# Reviewing a minibinder against a Desulfobacterales DUF6848 protein

The binder covers a largely helical face of the DUF6848 domain-containing protein from Desulfobacterales. Nonpolar side chains and glycines line the middle of this surface, with a strand and loops at its edges. All structures and binding effects described here are predictions, and none is measured.

Target sequence: MTTENPNTTAPEASTSYEGYTLMEHTFNDRFAGKEVTIRHHFKRPNRPQISRAQKGAGKDAMKAFGNFVTEIVHPDEKEALAANIKTYPGLAATFGNAIMGAVGVGDLGN

Starting binder, 72 residues: LDEEARRLLREGERSDDPAVQTMYDAFRDFLEQNGPRVEAALAAGSDSGIVLLYRINQAMLKSLLEAARAAQ

A model of the two together, with the target as the first chain:
């Protein structure tokens, strides 16, 4: 890391979920024979991130939404989210739909 | 809903593939929440954001169904 950090530590970004929104999804895992609840914290996506997800979906929708949600999930949760999506690929849509809805993408062009 | 989406949802509902099942659930939940808005936008010929999300979800389900068939 060649970062110059001359003075102040940025404690909220490094040590907490401040700035992130909790999103939760509960469903039945037929192979585990039980109800599963998955919780992840996401930050607000910026316009380029939203645009890349929408454009990339034209080539590979699963990969595009998977990358999108993994990019904006809290850094502490990236590995866990990747594993959850590997097990439950629909979670990319579950969280992607929720995030896009929360920032008004579904309302665009109303 | 259009014919392709209805067909994909029926196929997804019947699937024993866990990847397909979780995507079917996500698309169904999306439609439960947004179906009337999607239908209105489709009838109007609109390219609104809700139609884009609908088509992305449709493509994701289709992709997983195709992957499941290829794995047979």
């Amino acid at each position: 890391m060649t970062t110059e950090n001359p003075n102040t530590t940025a404690p909220e970004a490094s040590t907490s979920y401040e700035g992130y929104t909790l999103m939760e999804h509960t469903f039945n895992d037929r192979f585990a024979g039980k109800e599963v609840t998955i919780r992840h914290h996401f930050k607000r996506p910026n316009r380029p991130q939203i645009s890349r997800a929408q454009k990339g979906a034209g080539k590979d929708a699963m990969k595009a939404f998977g990358n999108f949600v993994t990019e904006i999930v809290h850094p502490d949760e990236k590995e866990a989210l990747a594993a959850n999506i590997k097990t439950y690929p629909g979670l990319a849509a579950t969280f992607g739909n929720a995030i896009m809805g929360a920032v008004g993408v579904g309302d665009l062009g109303n | 809903l259009d014919e392709e989406a209805r067909r994909l949802l029926r196929e997804g509902e019947r699937s024993d593939d866990p990847a397909v099942q979780t995507m079917y659930d996500a698309f169904r939940d999306f439609l439960e929440q947004n179906g009337p808005r999607v239908e209105a936008a489709l009838a109007a010929g609109s390219d609104s954001g809700i139609v884009l999300l609908y088509r992305i979800n449709q493509a994701m389900l289709k992709s997983l169904l195709e992957a499941a068939r290829a794995a047979q």

The binder meets the target mainly through its second and third helices. Every mutation is in the binder, and each design is built on and compared with the best design so far.

## 1. Phenylalanine in place of Leu64

The modeled complex suggests that phenylalanine in place of Leu64 loosens binding. On the third helix, leucine rests against the target's Met62 and Pro89. The ring keeps only Pro89, and the binder's Met60 loses the target's Met62 and Ala92, so the extra bulk probably disturbs neighboring packing.

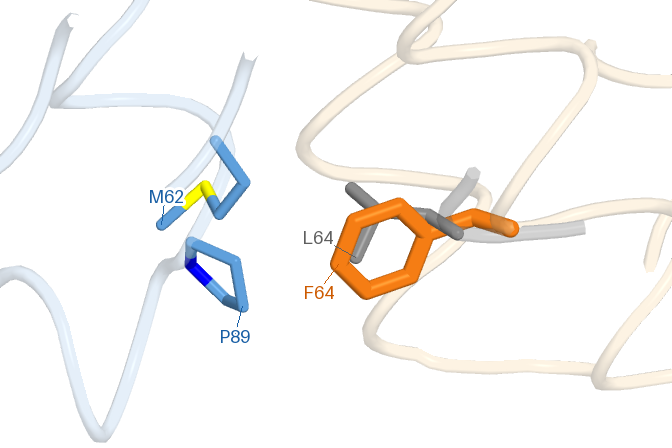
Phenylalanine in place of Leu64 beside target Met62 and Pro89, with the old side chain gray, the new one orange and target residues blue. In every panel, a dashed line is a polar contact in that particular model; only those that persist from model to model count as bonds in the text.

## 2. Glutamate in place of Met60

Putting glutamate in place of Met60 greatly weakens the predicted grip. Methionine reaches from the third helix into a nonpolar pocket formed by the target's Ala61, Met62, Phe65, Ala92 and Ala93. The mutant cannot be placed reliably, plausibly because burying a charge there is costly.

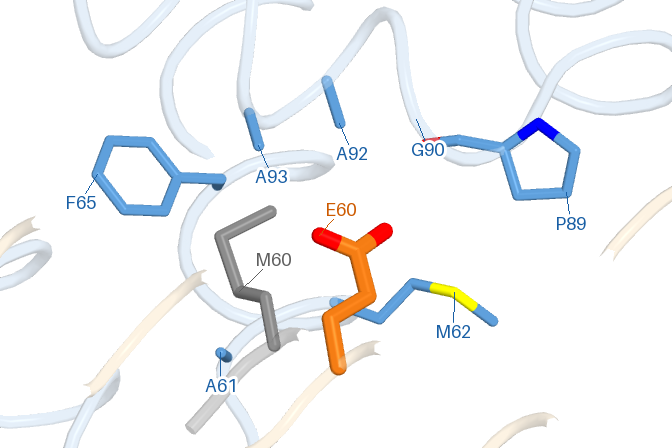
Glutamate in place of Met60, with target Ala61, Met62, Phe65, Ala92 and Ala93.

## 3. Arginine in place of Thr22

Arginine in place of Thr22 brings a large loss of predicted affinity. This second-helix threonine lies against the target's Tyr88 and hydrogen-bonds to its Gly90 backbone. Arginine gives up both for the target's Phe27, suggesting it is too long for the site.

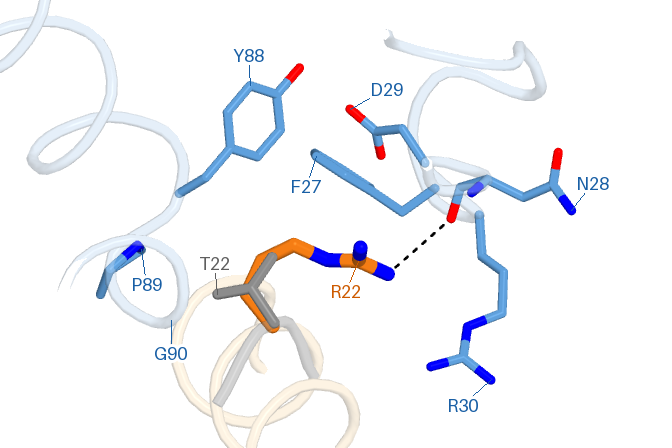
Arginine in place of Thr22, near target Phe27, Tyr88 and Gly90.

## 4. Glycine in place of Asp16, alanine in place of Leu53

With glycine in place of Asp16 and alanine in place of Leu53, the design is predicted to bind far worse. No dependable arrangement emerges. Asp16, in a loop, only grazes the target's Phe31, whereas third-helix Leu53 meets its Met100 and Val105. Lost hydrophobic packing is the likelier cause, but the mutations are not separated.

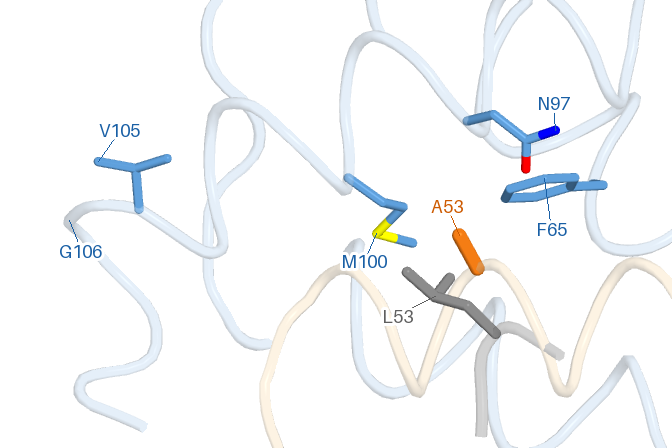
Alanine in place of Leu53, with target Phe65, Met100 and Val105.

## 5. Alanine in place of Asp16

In a word, the forecast for alanine in place of Asp16 is neutral. Both side chains just brush the target's Phe31, so the charge appears dispensable. This casts more suspicion on Leu53's mutation in the previous design, though glycine could affect the loop differently.

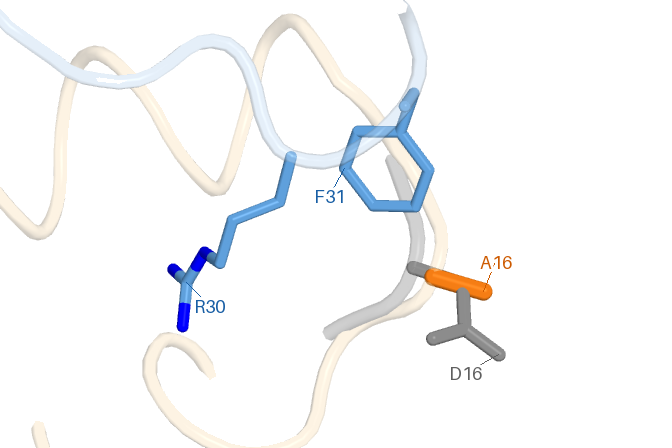
Alanine in place of Asp16, near target Arg30 and Phe31.

## 6. Aspartate in place of Met60

Here aspartate is examined in place of Met60, and predicted binding is sharply diminished. The complex is again too uncertain to read. Neither acid, long or short, seems able to stand in for methionine in this nonpolar pocket.

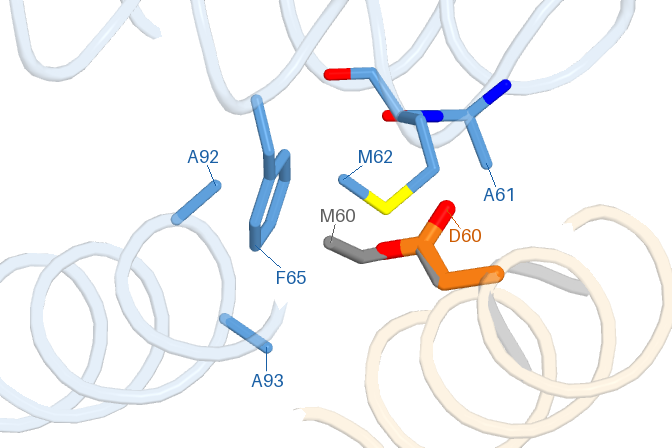
Aspartate in place of Met60, laid onto the earlier design's pose beside target Met62, Phe65 and Ala93.

## 7. Glutamate in place of Leu64

The model suggests that glutamate in place of Leu64 loosens binding considerably. It still reaches the target's Met62 and Pro89, but presumably offers a carboxylate to surfaces that prefer hydrocarbon. Keeping the same neighbors does not guarantee a good interaction.

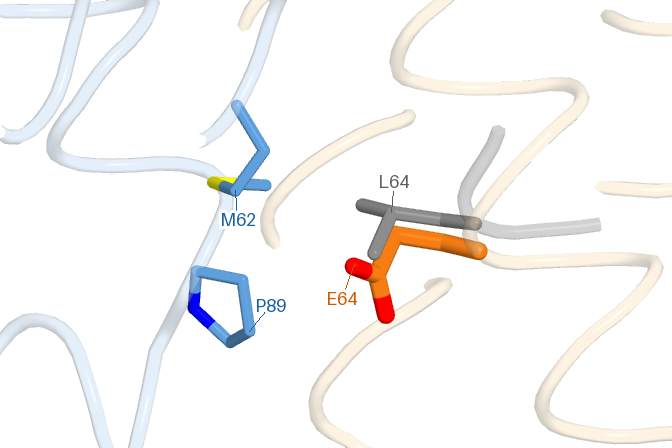
Glutamate in place of Leu64, with target Met62 and Pro89.

## 8. Arginine in place of Pro18, phenylalanine in place of Leu52

Grafting on arginine in place of Pro18 and phenylalanine in place of Leu52 improves the predicted grip. On the second helix, arginine keeps proline's contact with the target's Phe31 and adds Tyr88. On the third, leucine only skims the target's Gln54, while phenylalanine settles against both Gln54 and Met100. The larger side chains may cover more surface, but neither can be credited alone. Both are carried forward.

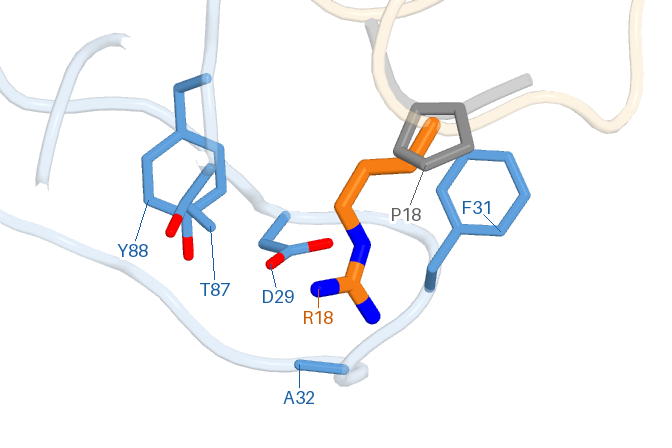
Arginine in place of Pro18, near target Asp29, Phe31 and Tyr88.

## 9. Lysine in place of Thr22

Lysine in place of Thr22 gives a steep drop in predicted affinity. It retains the target's Tyr88, reaches Phe27 and forms a salt bridge with Asp29, but loses the Gly90 hydrogen bond. As with arginine, new contacts apparently cannot replace a short hydroxyl side chain.

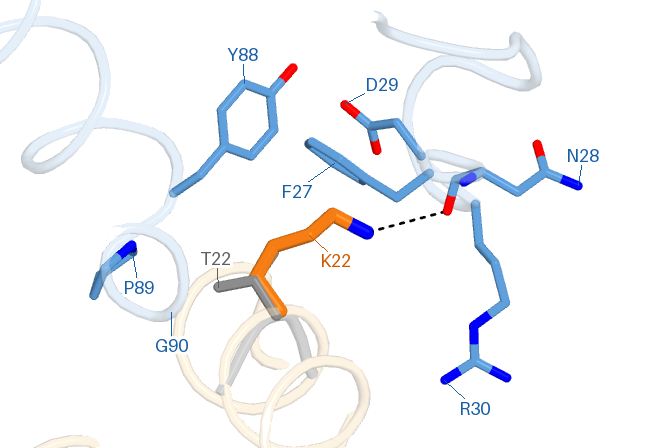
Lysine in place of Thr22, with target Phe27, Asp29, Tyr88 and Gly90.

## 10. Phenylalanine in place of Leu53

According to the prediction, the design with phenylalanine in place of Leu53 binds far worse than the best design so far. Leucine sits against the target's Met100, whereas the mutant finds no trustworthy placement. Hydrophobicity alone seems insufficient, and the ring may be too bulky.

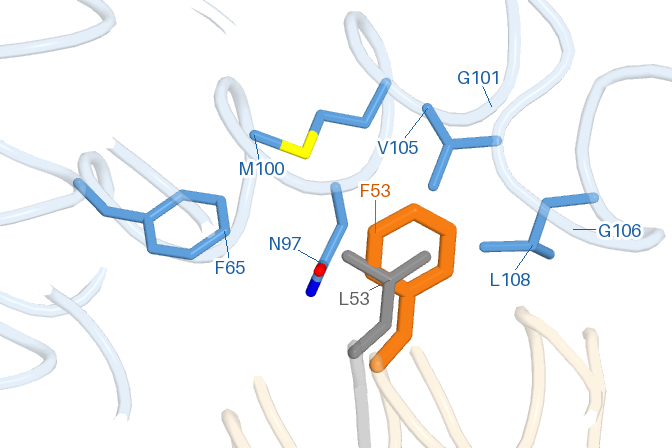
Phenylalanine in place of Leu53, among target Phe65, Met100 and Val105.

## 11. Arginine in place of Ser46

For arginine in place of Ser46, the one-word prediction is better. Neither residue, in the loop before the third helix, holds a lasting contact with the target, so contacts do not explain the gain. Arg46 is carried forward.

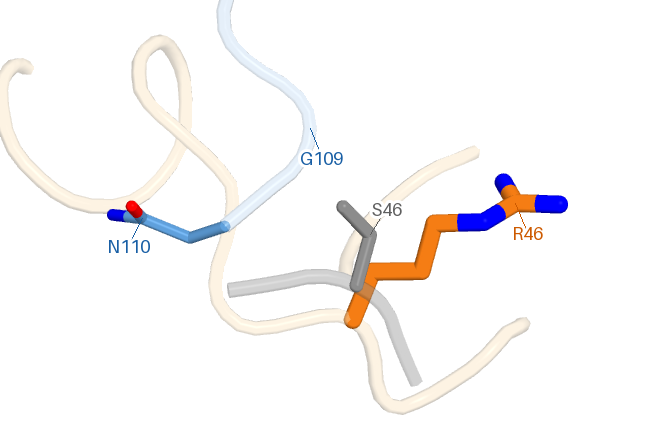
Arginine in place of Ser46, near target Gly109 and Asn110.

## 12. Proline in place of Leu64

This design puts proline in place of Leu64, and modeled binding is greatly reduced. The position loses its hold on the target's Met62 and Pro89, which the binder's Met23 now contacts. Proline lacks leucine's reach and may also distort the helix.

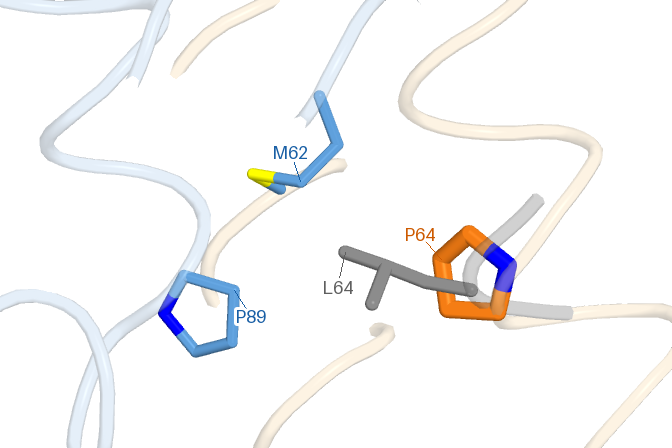
Proline in place of Leu64, with target Met62 and Pro89.

## 13. Serine in place of Thr22

The modeled complex suggests that serine in place of Thr22 tightens binding. Serine preserves the contact with the target's Tyr88 and the hydrogen bond to Gly90. New hydrogen bonds join the binder's Ser15 backbone to target Arg30, and binder Asp25 to target His25. Shedding a methyl group may let the helix seat more closely, consistent with the losses from long side chains here. Ser22 is carried forward.

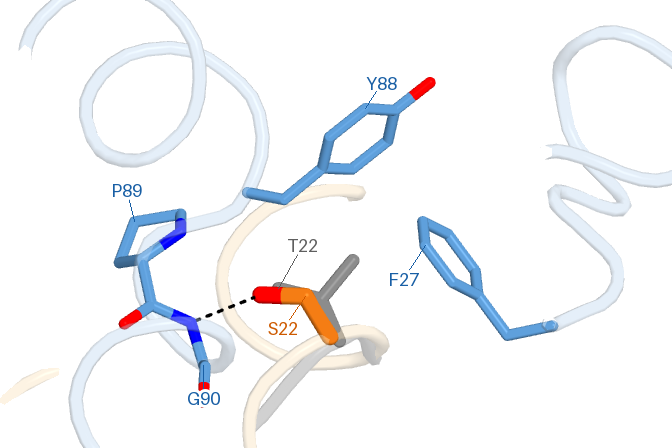
Serine in place of Thr22, beside target Tyr88 and Gly90.

## 14. Methionine in place of Arg46

Introducing methionine in place of Arg46 leaves the predicted grip about the same. Arginine now lightly brushes the target's Gly109 and Asn110, and methionine its Leu108. Backbone hydrogen bonds from the binder's Gly49 and Ile50 disappear without evident cost. A positive charge seems unnecessary here, though Arg46 stays.

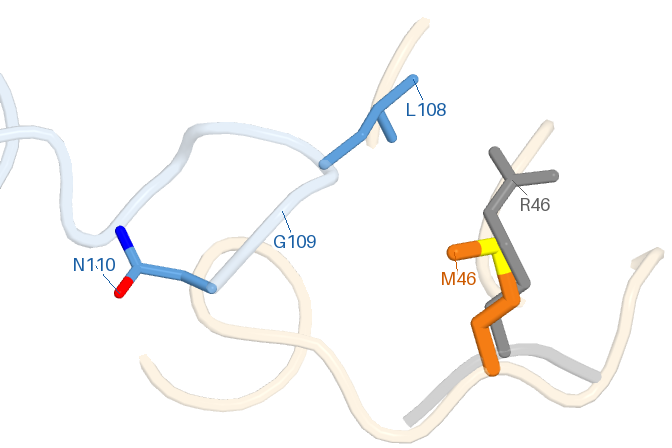
Methionine in place of Arg46, near target Leu108, Gly109 and Asn110.

## 15. Valine in place of Ala19

Valine in place of Ala19 lowers predicted affinity. Both touch the target's Pro89, but with valine the binder's Arg18 loses a salt bridge to target Asp29, and binder Ala26 loses target Ala93. The branched side chain may nudge the second helix outward.

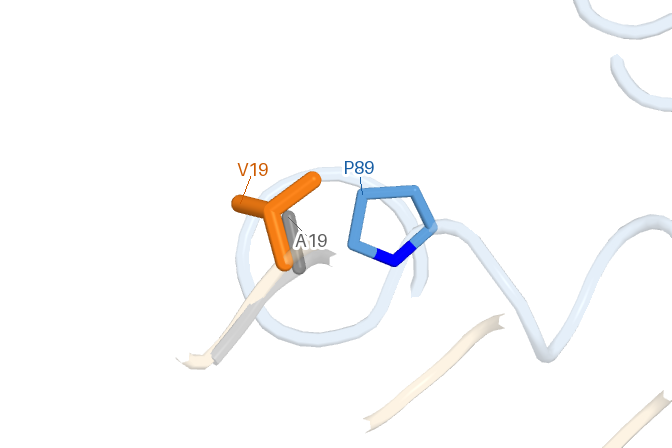
Valine in place of Ala19, with target Pro89.

## 16. Glutamate in place of Asp16

With glutamate in place of Asp16, the design is expected to bind much like the best design so far. The longer acid still only skims the target's Phe31, as suits a peripheral position. Asp16 stays.

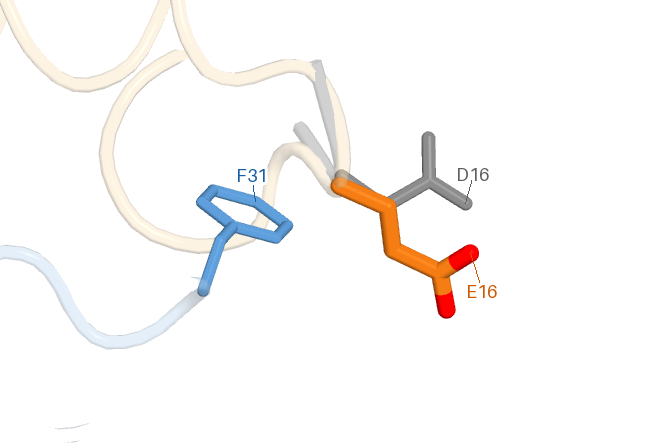
Glutamate in place of Asp16, near target Phe31.

## 17. Histidine in place of Gln21

The prediction for histidine in place of Gln21 is, in a word, neutral. Either polar side chain lies against the target's Arg30 and Phe31 from the second helix. The hydrogen bond from binder Asp25 to target His25 vanishes, suggesting it is not essential. Gln21 stays.

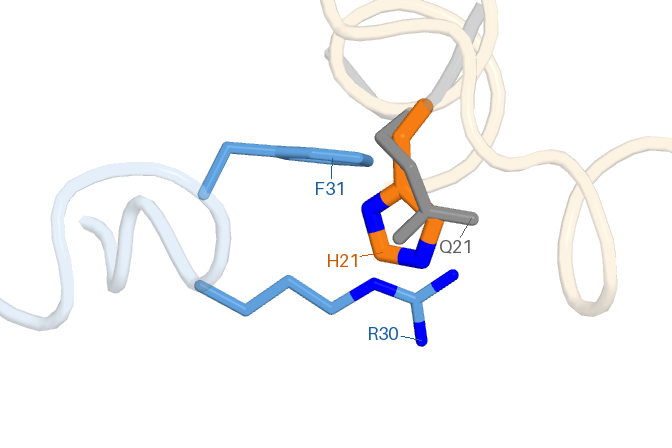
Histidine in place of Gln21, with target Arg30 and Phe31.

## What the target wants from a binder

The best overall is design 13, which carries Arg18, Ser22, Arg46 and Phe52. It is predicted to bind far better than the start, with a confidently modeled interface.

Final binder: LDEEARRLLREGERSDDRAVQSMYDAFRDFLEQNGPRVEAALAAGRDSGIVFLYRINQAMLKSLLEAARAAQ

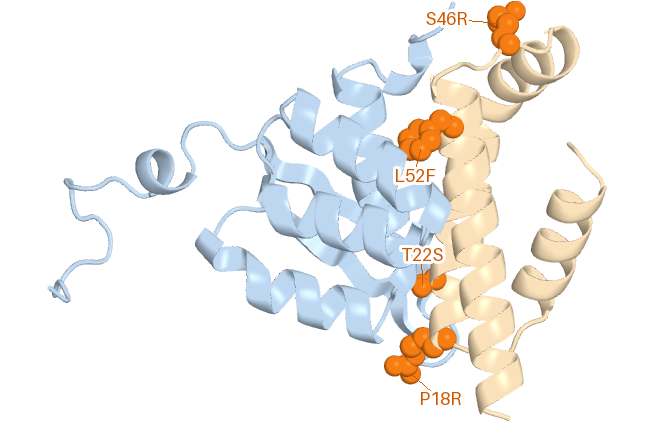
The final complex, with the target pale blue, the binder pale orange and side chains that differ from the start as orange spheres.

The predictions favor well-fitted nonpolar side chains on the binder's third helix: Met60 in the pocket around target Phe65, Leu53 against target Met100, and Leu64 against target Met62 and Pro89. They disfavor acids at 60 and 64, phenylalanine at 53 and 64, and proline at 64.

Where the second helix crosses the target's Tyr88, Pro89 and Gly90, they favor small residues: alanine over valine at 19, and serine at 22, where lysine and arginine are best avoided.

At the edges, Arg18 and Phe52 are favored as a pair, and arginine or methionine serves at 46. Binder positions 16 and 21 tolerate the single mutations tried. The binder's Arg37 pairs with target Asp107, and its Asn57 hydrogen-bonds to target Asn97; both contacts are present in the starting and final models, but their importance is untested.